# Refining a Minibinder, One Trial at a Time

The target is the Costars domain-containing protein from *Rhizoctonia solani*; the sequence may be one domain of it.

Target sequence: MVNTEKEVELLKKEIKRLGEKPPAGQPGIAVVKFGKLVLDERVNNTFEALNNTLRSAKRKGVLTFQGEMLLQGAHNNVDVVLLQDESNEQ

Starting binder sequence: SEEELLRRKTKSIEKLLGIVEGFSPKYRDLVRDLRRAYRKYSREPAAVVLREVGKVLARHDISEELRAAIFISFAYILSQ

Every structure and every effect on binding described here was computed, and none was measured in a laboratory.

## Trial 1: I19->K with A69->I

The starting design was the first template, the version against which each change was judged. Two replacements were made in the binder, I19->K on helix 1 and A69->I on helix 4. Together they were expected to reduce affinity by a large margin, so the template stayed as it was.

In the template, I19 packed against the target's N51, M69 and L71, while A69 only grazed L71, A74 and H75. The variant gave no binding pose reliable enough to read contacts from. Lysine's positive charge probably suited the nonpolar surface of M69 and L71 poorly, though the pair leaves the share of A69->I unknown.

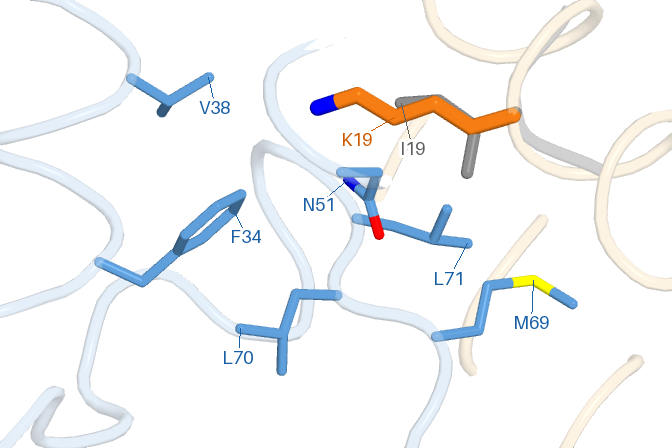
Binder replacement I19->K, with the old side chain in gray, the new one in orange and target residues including N51, M69 and L71 in blue, laid onto the earlier pose. Throughout, dashed lines are the polar contacts of just the one model drawn; the discussion ignores those that don't recur across predictions.

## Trial 2: S73->I

A single replacement on helix 4, S73->I, was tried on the same template. It strongly underperformed in silico and was not kept.

S73 sat beside the target's loop, where its side chain hydrogen-bonded to the backbone of Q72 and A74. With isoleucine there, no trustworthy pose emerged. Size is a likely reason: isoleucine is much bulkier than serine, and this spot lies close against the loop.

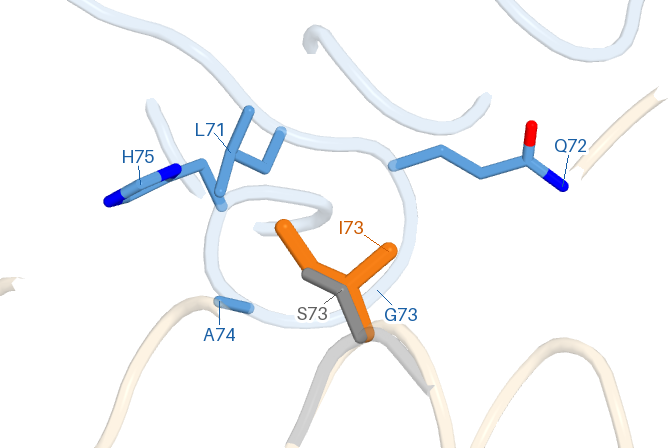
Binder replacement S73->I beside target residues Q72, G73 and A74, laid onto the earlier pose.

## Trial 3: L66->N with S73->N

Both replacements fell on helix 4: L66->N and S73->N. The result was a large predicted loss, and the template was unchanged.

L66 had packed on the target's M69, and S73 had held its hydrogen bonds to the backbone of Q72 and A74. The variant had no dependable pose, so neither new contact can be described. Putting a polar asparagine against nonpolar M69 may have cost binding, but the trial cannot separate that from the effect of the larger side chain at 73.

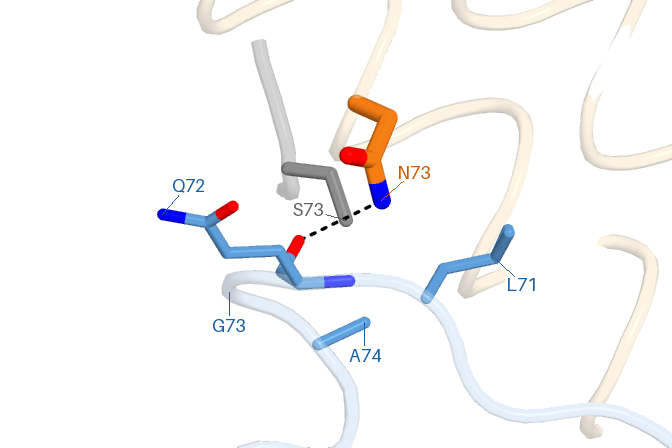
Binder replacement S73->N near target residues L71, Q72, G73 and A74.

## Trial 4: I19->V

Position 19 on helix 1 was changed alone, I19->V. Predicted affinity increased plainly, and V19 became part of the template.

The isoleucine had packed on the target's N51, M69 and L71. Valine kept N51 and L71 but let go of M69, while its neighbor V20 gained packing on L71. Valine is slightly smaller than isoleucine and just as nonpolar, so the gain may reflect a better fit, with the neighboring residue settling closer to L71.

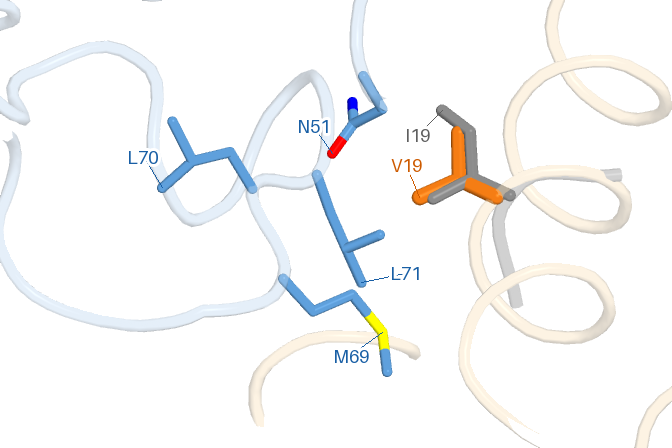
Binder replacement I19->V near target residues N51, M69 and L71.

## Trial 5: L16->M with I70->H

Next came L16->M on helix 1 and I70->H on helix 4. The pair was expected to reduce affinity greatly, and the template kept both original residues.

L16 had packed on the target's L71. Methionine in its place made only slight contact with L71 and Q72. Position 70 had little to lose, since isoleucine and histidine alike merely brushed L71. The weakened contact at 16 is the clearer change, but the two replacements were not tested apart.

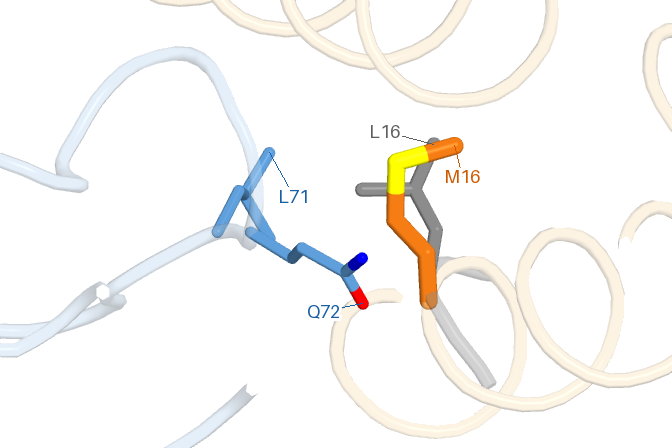
Binder replacement L16->M beside target residues L71 and Q72.

## Trial 6: V19->N

Position 19 was changed alone once more, this time V19->N. The variant fell far behind the template in silico, and valine stayed.

V19 had packed on both N51 and L71 of the target. Asparagine kept the contact with N51 but lost the one with L71. The likely reason is polarity: an amide is a poor partner for leucine's nonpolar side chain.

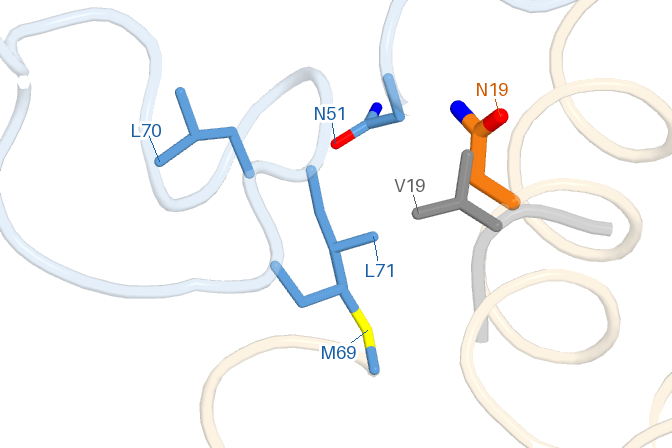
Binder replacement V19->N near target residues N51, M69 and L71.

## Trial 7: V19->T, F23->A and D33->E

Three replacements were made together: V19->T and F23->A on helix 1, and D33->E on helix 2. The outcome was a predicted loss, and none of them was carried forward.

Threonine at 19 packed on the target's N51 and L71 and also reached M69. At 23, the phenylalanine had packed on R55, E68 and M69, whereas alanine touched only M69. Position 33 had no steady contact with the target before or after. Alanine's small side chain covers less surface than an aromatic ring, which may account for much of the loss, though threonine's part in it is unresolved.

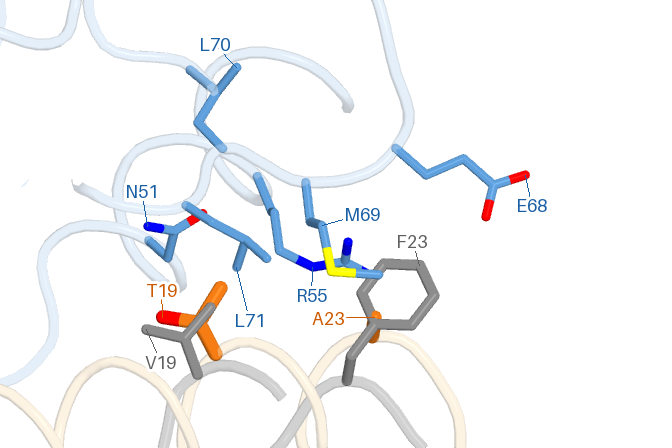
Binder replacements V19->T and F23->A near target residues N51, R55, E68, M69 and L71.

## Trial 8: S12->R with L16->N

Two helix 1 positions changed, S12->R and L16->N. The variant outperformed the template in silico, so R12 and N16 were both carried forward.

S12 had made no steady contact with the target; R12 packed on Q72. L16 had packed on L71, and N16 kept that contact while adding packing on Q72 and a side-chain hydrogen bond to the backbone of Q72. Elsewhere, the binder's Y76 exchanged its packing on Q72 for a hydrogen bond to N76. Asparagine's polar side chain can form a hydrogen bond that leucine's cannot, a plausible source of the gain, but arginine may have contributed too.

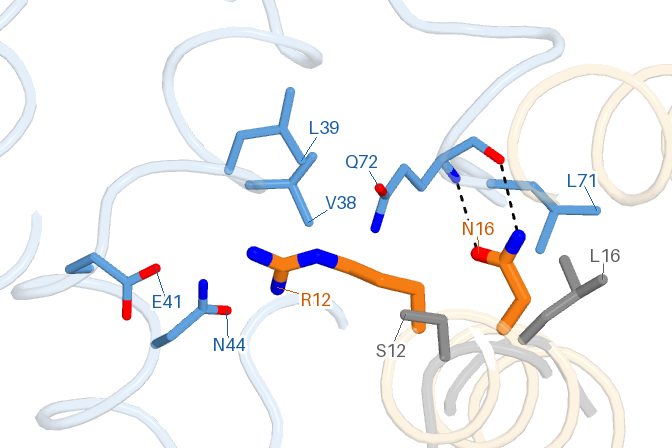
Binder replacements S12->R and L16->N near target residues V38, L39, N44, L71 and Q72.

## Trial 9: N16->V with V19->S

The replacements were N16->V and V19->S, both on helix 1. Predicted affinity decreased, and the template held on to N16 and V19.

V16 still packed on the target's L71 and Q72 but lost the hydrogen bond to the backbone of Q72. S19 hydrogen-bonded to N51 and packed on it, yet gave up L71. There were new hydrogen bonds too, from K11 to N45 and from R12 to the backbone of V38 and L39, while S73 lost its bond to the backbone of A74. The gains evidently did not make up for the losses. Nonpolar valine cannot replace asparagine's side-chain hydrogen bond, which may be part of the reason.

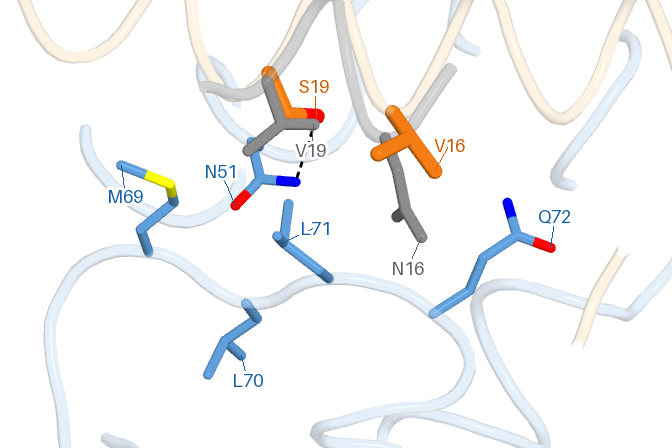
Binder replacements N16->V and V19->S near target residues N51, M69, L71 and Q72.

## Trial 10: K11->R with Y76->F

One replacement fell on each of two helices: K11->R on helix 1 and Y76->F on helix 4. Predicted affinity was essentially unchanged, and the template stayed as it was.

Neither lysine nor arginine at 11 made steady contact with the target. Y76 had packed on G73 and hydrogen-bonded to N76; F76 kept the packing and lost the bond. Phenylalanine retains the aromatic ring but lacks tyrosine's hydroxyl, so the ring's packing may matter more here than the hydrogen bond.

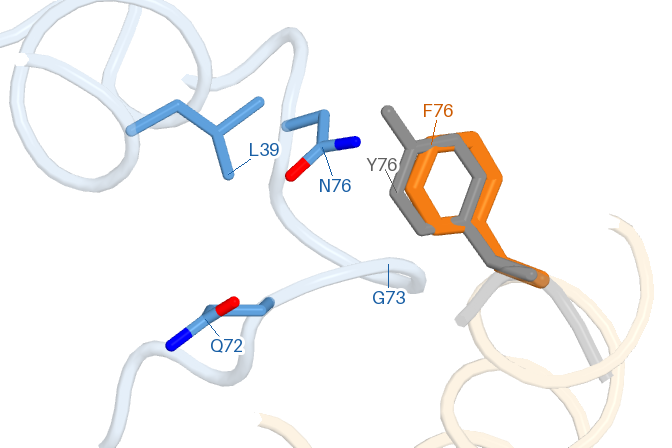
Binder replacement Y76->F near target residues L39, Q72, G73 and N76.

## Trial 11: K11->R

K11->R was then made by itself. It neither enhanced nor reduced predicted affinity to any clear degree, and lysine was retained.

Position 11 had no steady target contact with either residue. Both side chains are positively charged, so little difference would be expected from a swap at a place that does not firmly touch the target.

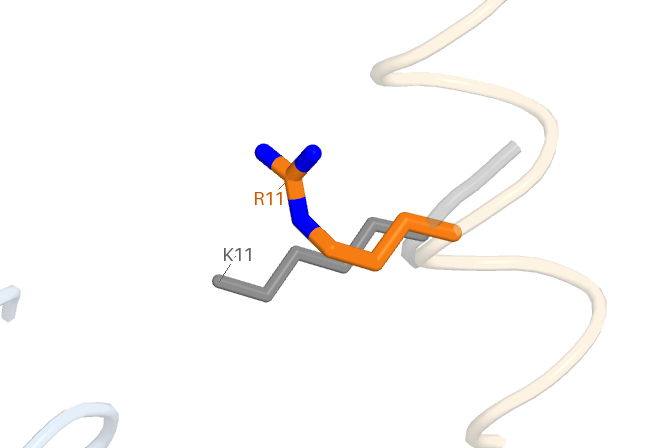
Binder replacement K11->R, with no target residue close enough to be drawn.

## Trial 12: N16->D with Y76->F

This variant combined N16->D on helix 1 with Y76->F on helix 4. In silico it performed about as well as the template, which was left alone.

D16 kept the packing on the target's L71 and Q72 and the hydrogen bond to the backbone of Q72, and added a bond to the Q72 side chain. F76 lost the bond to N76 but packed on L39, Q72 and G73. R12 gained hydrogen bonds to the backbone of V38 and L39 and packed on N44, while S73 lost its bond to the backbone of A74. The contacts do not explain why these additions brought no clear predicted gain.

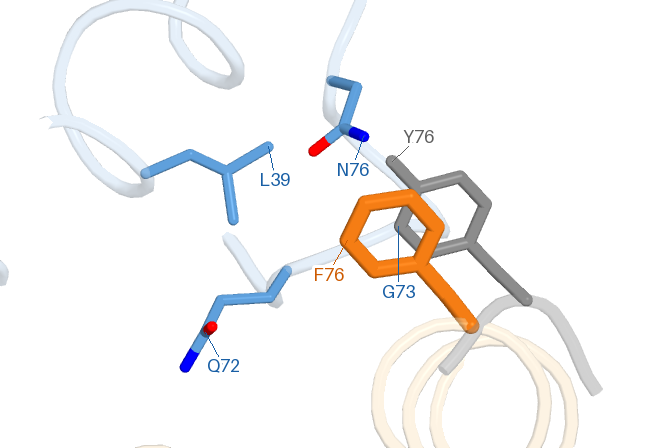
Binder replacement Y76->F, made alongside N16->D, near target residues L39, Q72, G73 and N76.

## Trial 13: R12->Q, V19->I and F23->Y

Three helix 1 positions changed at once: R12->Q, V19->I and F23->Y. Together they were expected to reduce affinity, and none entered the template.

Q12 still packed on the target's Q72 and gained a hydrogen bond to it. I19 packed on N51 and L71 just as valine had, and Y23 kept phenylalanine's contacts with R55, E68 and M69. The contacts therefore offer no explanation for the loss, and the trial does not show which replacement was responsible.

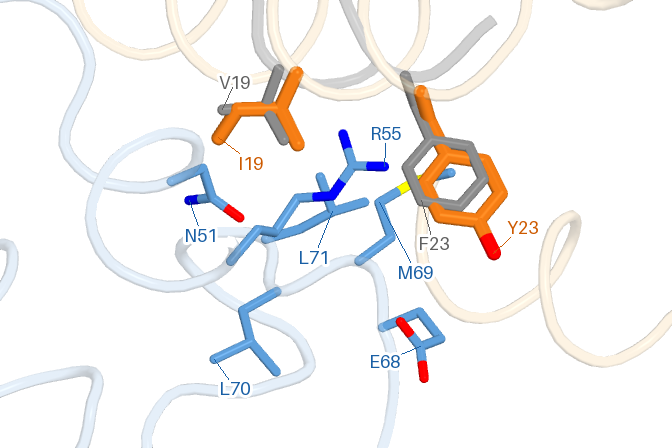
Binder replacements V19->I and F23->Y near target residues N51, R55, E68, M69 and L71.

## Trial 14: V19->T with F23->V

Here V19->T was paired with F23->V, both on helix 1. The variant underperformed the template in silico, so V19 and F23 remained.

The binder shifted on the target. T19 left N51 and L71 and instead hydrogen-bonded to N52 through both its backbone and its side chain. V23 made only faint contact with N52, R55 and M69. V20 lost its packing on M69 and L71, and L66 lost M69. New contacts, including hydrogen bonds from R12 to Q72 and from K15 to the backbone of N44, and packing of K15 on E48, did not compensate. Valine is smaller than phenylalanine and has no aromatic ring, which may have weakened the hold on M69, but the two replacements cannot be judged separately.

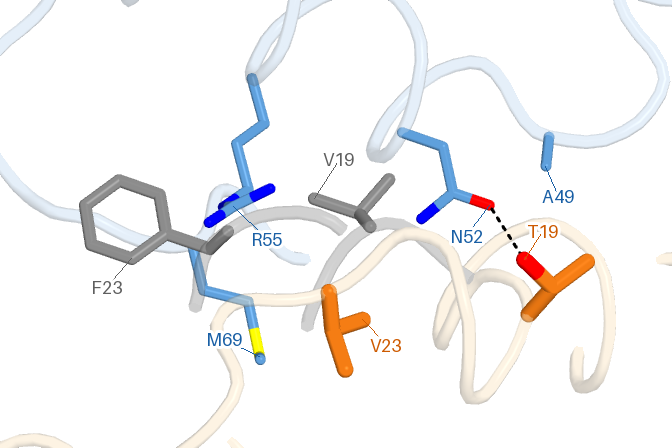
Binder replacements V19->T and F23->V near target residues A49, N52, R55 and M69, with the old binder laid onto the new pose.

## Trial 15: Y76->F

Y76->F was made alone on helix 4. No clear change in predicted affinity followed, and tyrosine stayed in the template.

F76 kept its packing on the target's G73 and lost the hydrogen bond to N76. Elsewhere, R12 gained a hydrogen bond to Q72. That new bond may have offset the lost one, or neither may have counted for much.

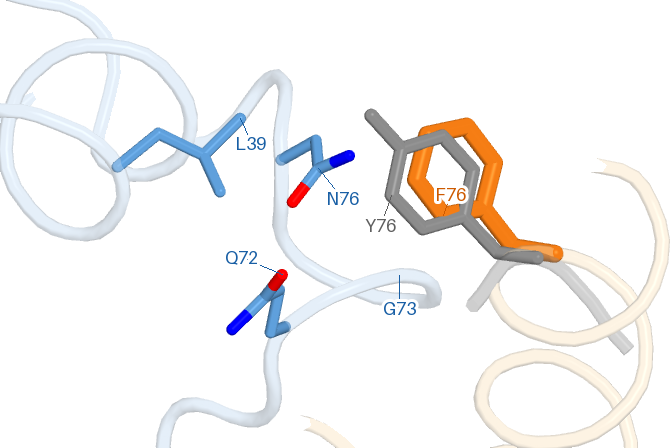
Binder replacement Y76->F, made alone, near target residues L39, Q72, G73 and N76.

## Trial 16: L66->V

On helix 4, L66->V was tested by itself. Predicted affinity held level, and the template kept leucine.

Both residues packed on the target's M69, and the variant also gained a hydrogen bond from R12 to Q72. Valine is smaller than leucine but equally nonpolar, which probably explains why M69 tolerated the swap.

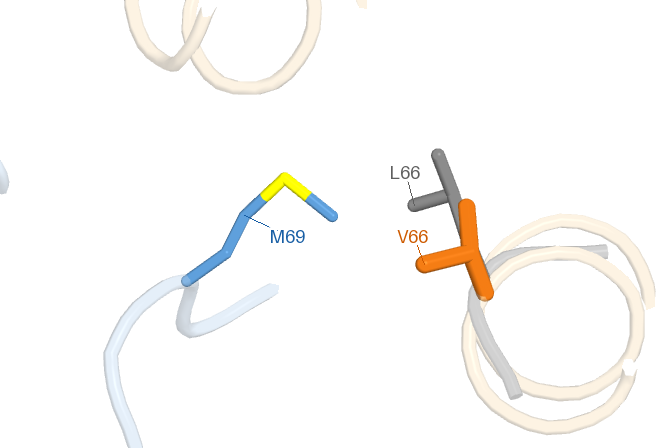
Binder replacement L66->V beside target residue M69.

## Trial 17: K9->Q, K11->R and Y76->F

The three replacements were K9->Q and K11->R on helix 1 and Y76->F on helix 4. The variant was predicted to bind about as well as the template, and none of the three was adopted.

Position 9 had no steady target contact before or after, and R11 just reached N44. F76 packed on Q72 and G73 but no longer hydrogen-bonded to N76. With so little altered at 9 and 11, a level result is unsurprising.

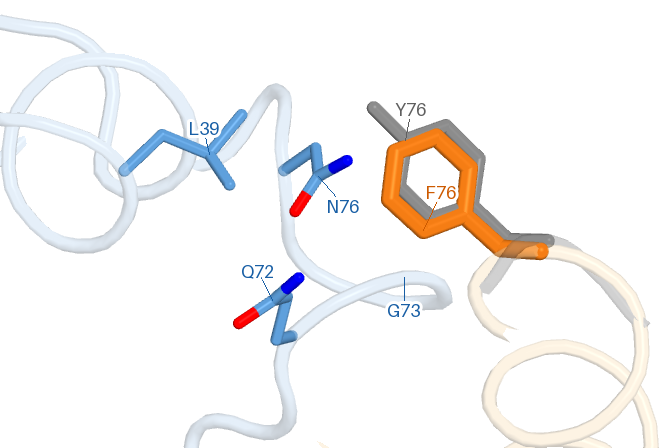
Binder replacement Y76->F, made alongside K9->Q and K11->R, near target residues L39, Q72, G73 and N76.

## Trial 18: V20->W with A69->Y

Two larger aromatic residues were introduced, V20->W on helix 1 and A69->Y on helix 4. A large predicted loss resulted, and the template was not changed.

V20 had packed on the target's M69 and L71, and A69 had lightly touched L71, A74 and H75. The variant yielded no pose that could be relied on. Both new side chains are far larger than the old ones, so crowding is a reasonable inference, though either replacement could have been the main cause.

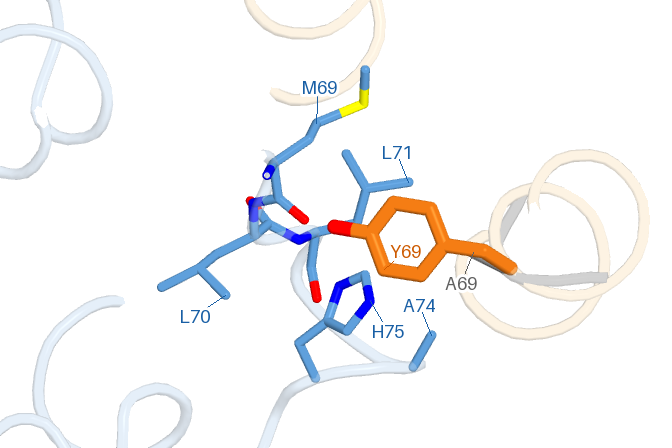
Binder replacement A69->Y near target residues L71, A74 and H75, laid onto the earlier pose.

## Trial 19: K15->Q, S73->G and Y76->F

This variant joined K15->Q on helix 1 with S73->G and Y76->F on helix 4. It was expected to enhance affinity, a plain gain over the template, and all three replacements were carried forward.

K15 had hydrogen-bonded to the target's N44; Q15 did so as well and added a bond to Q72. G73 lost serine's bonds to the backbone of Q72 and A74, keeping only light contact with Q72 and G73. F76 lost the bond to N76 but packed on L39 and G73. R12 gained hydrogen bonds to the Q72 side chain and the backbone of V38, and I72 added packing on G73, while V20 lost M69 and F23 lost R55. Since Y76->F had made no clear difference alone, the gain probably depended on K15->Q, S73->G or the combination.

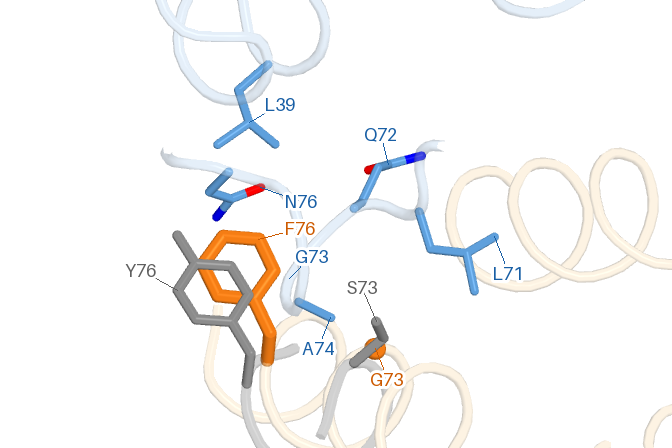
Binder replacements S73->G and Y76->F near target residues L39, Q72, G73, A74 and N76.

## The final design

The variant from trial 19 was the best overall, with a large predicted gain over the starting design. It carries S12->R, K15->Q, L16->N, I19->V, S73->G and Y76->F.

Final binder sequence: SEEELLRRKTKRIEQNLGVVEGFSPKYRDLVRDLRRAYRKYSREPAAVVLREVGKVLARHDISEELRAAIFIGFAFILSQ

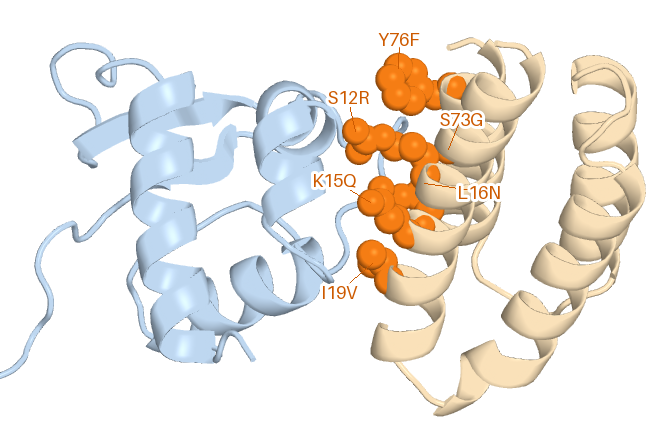
The whole final complex, with the target in pale blue, the binder in pale orange and the side chains that differ from the start as orange spheres.

## What this target wants from a binder

The predictions favor a nonpolar strip on the binder, formed by positions 19, 20 and 23 of helix 1 and 66 of helix 4, set against the target's M69, L71 and the neighboring N51. Position 19 has the clearest lesson: valine outperformed isoleucine when tested alone, and asparagine alone was strongly unfavorable. Lysine, serine and threonine appeared only in losing combinations. At 23, phenylalanine is the safest choice, although its alternatives were always tested with other changes. Position 66 accepted leucine or valine; asparagine appeared there only in a poor pair.

Beside that strip, the predictions favor polar side chains facing the target's Q72 and N44. Asparagine at 16 and glutamine at 15 both formed hydrogen bonds there, and arginine at 12 reached Q72 and the backbone of V38. Each arrived with other replacements, so its own contribution is uncertain. At 16, aspartate also held up when paired with Y76->F.

Where helix 4 meets the target's loop at Q72, G73 and A74, position 73 seems to need a small residue. Isoleucine alone was strongly unfavorable, while glycine belonged to the best design despite losing serine's hydrogen bonds. An aromatic ring at 76 served with or without tyrosine's hydroxyl.

The predictions advise against polar or charged residues facing L71 from position 19, and against bulk at 73. Large residues at 20 and 69 also deserve caution, though they were not tested alone. Changes at 11, which lies away from firm contact, offer little.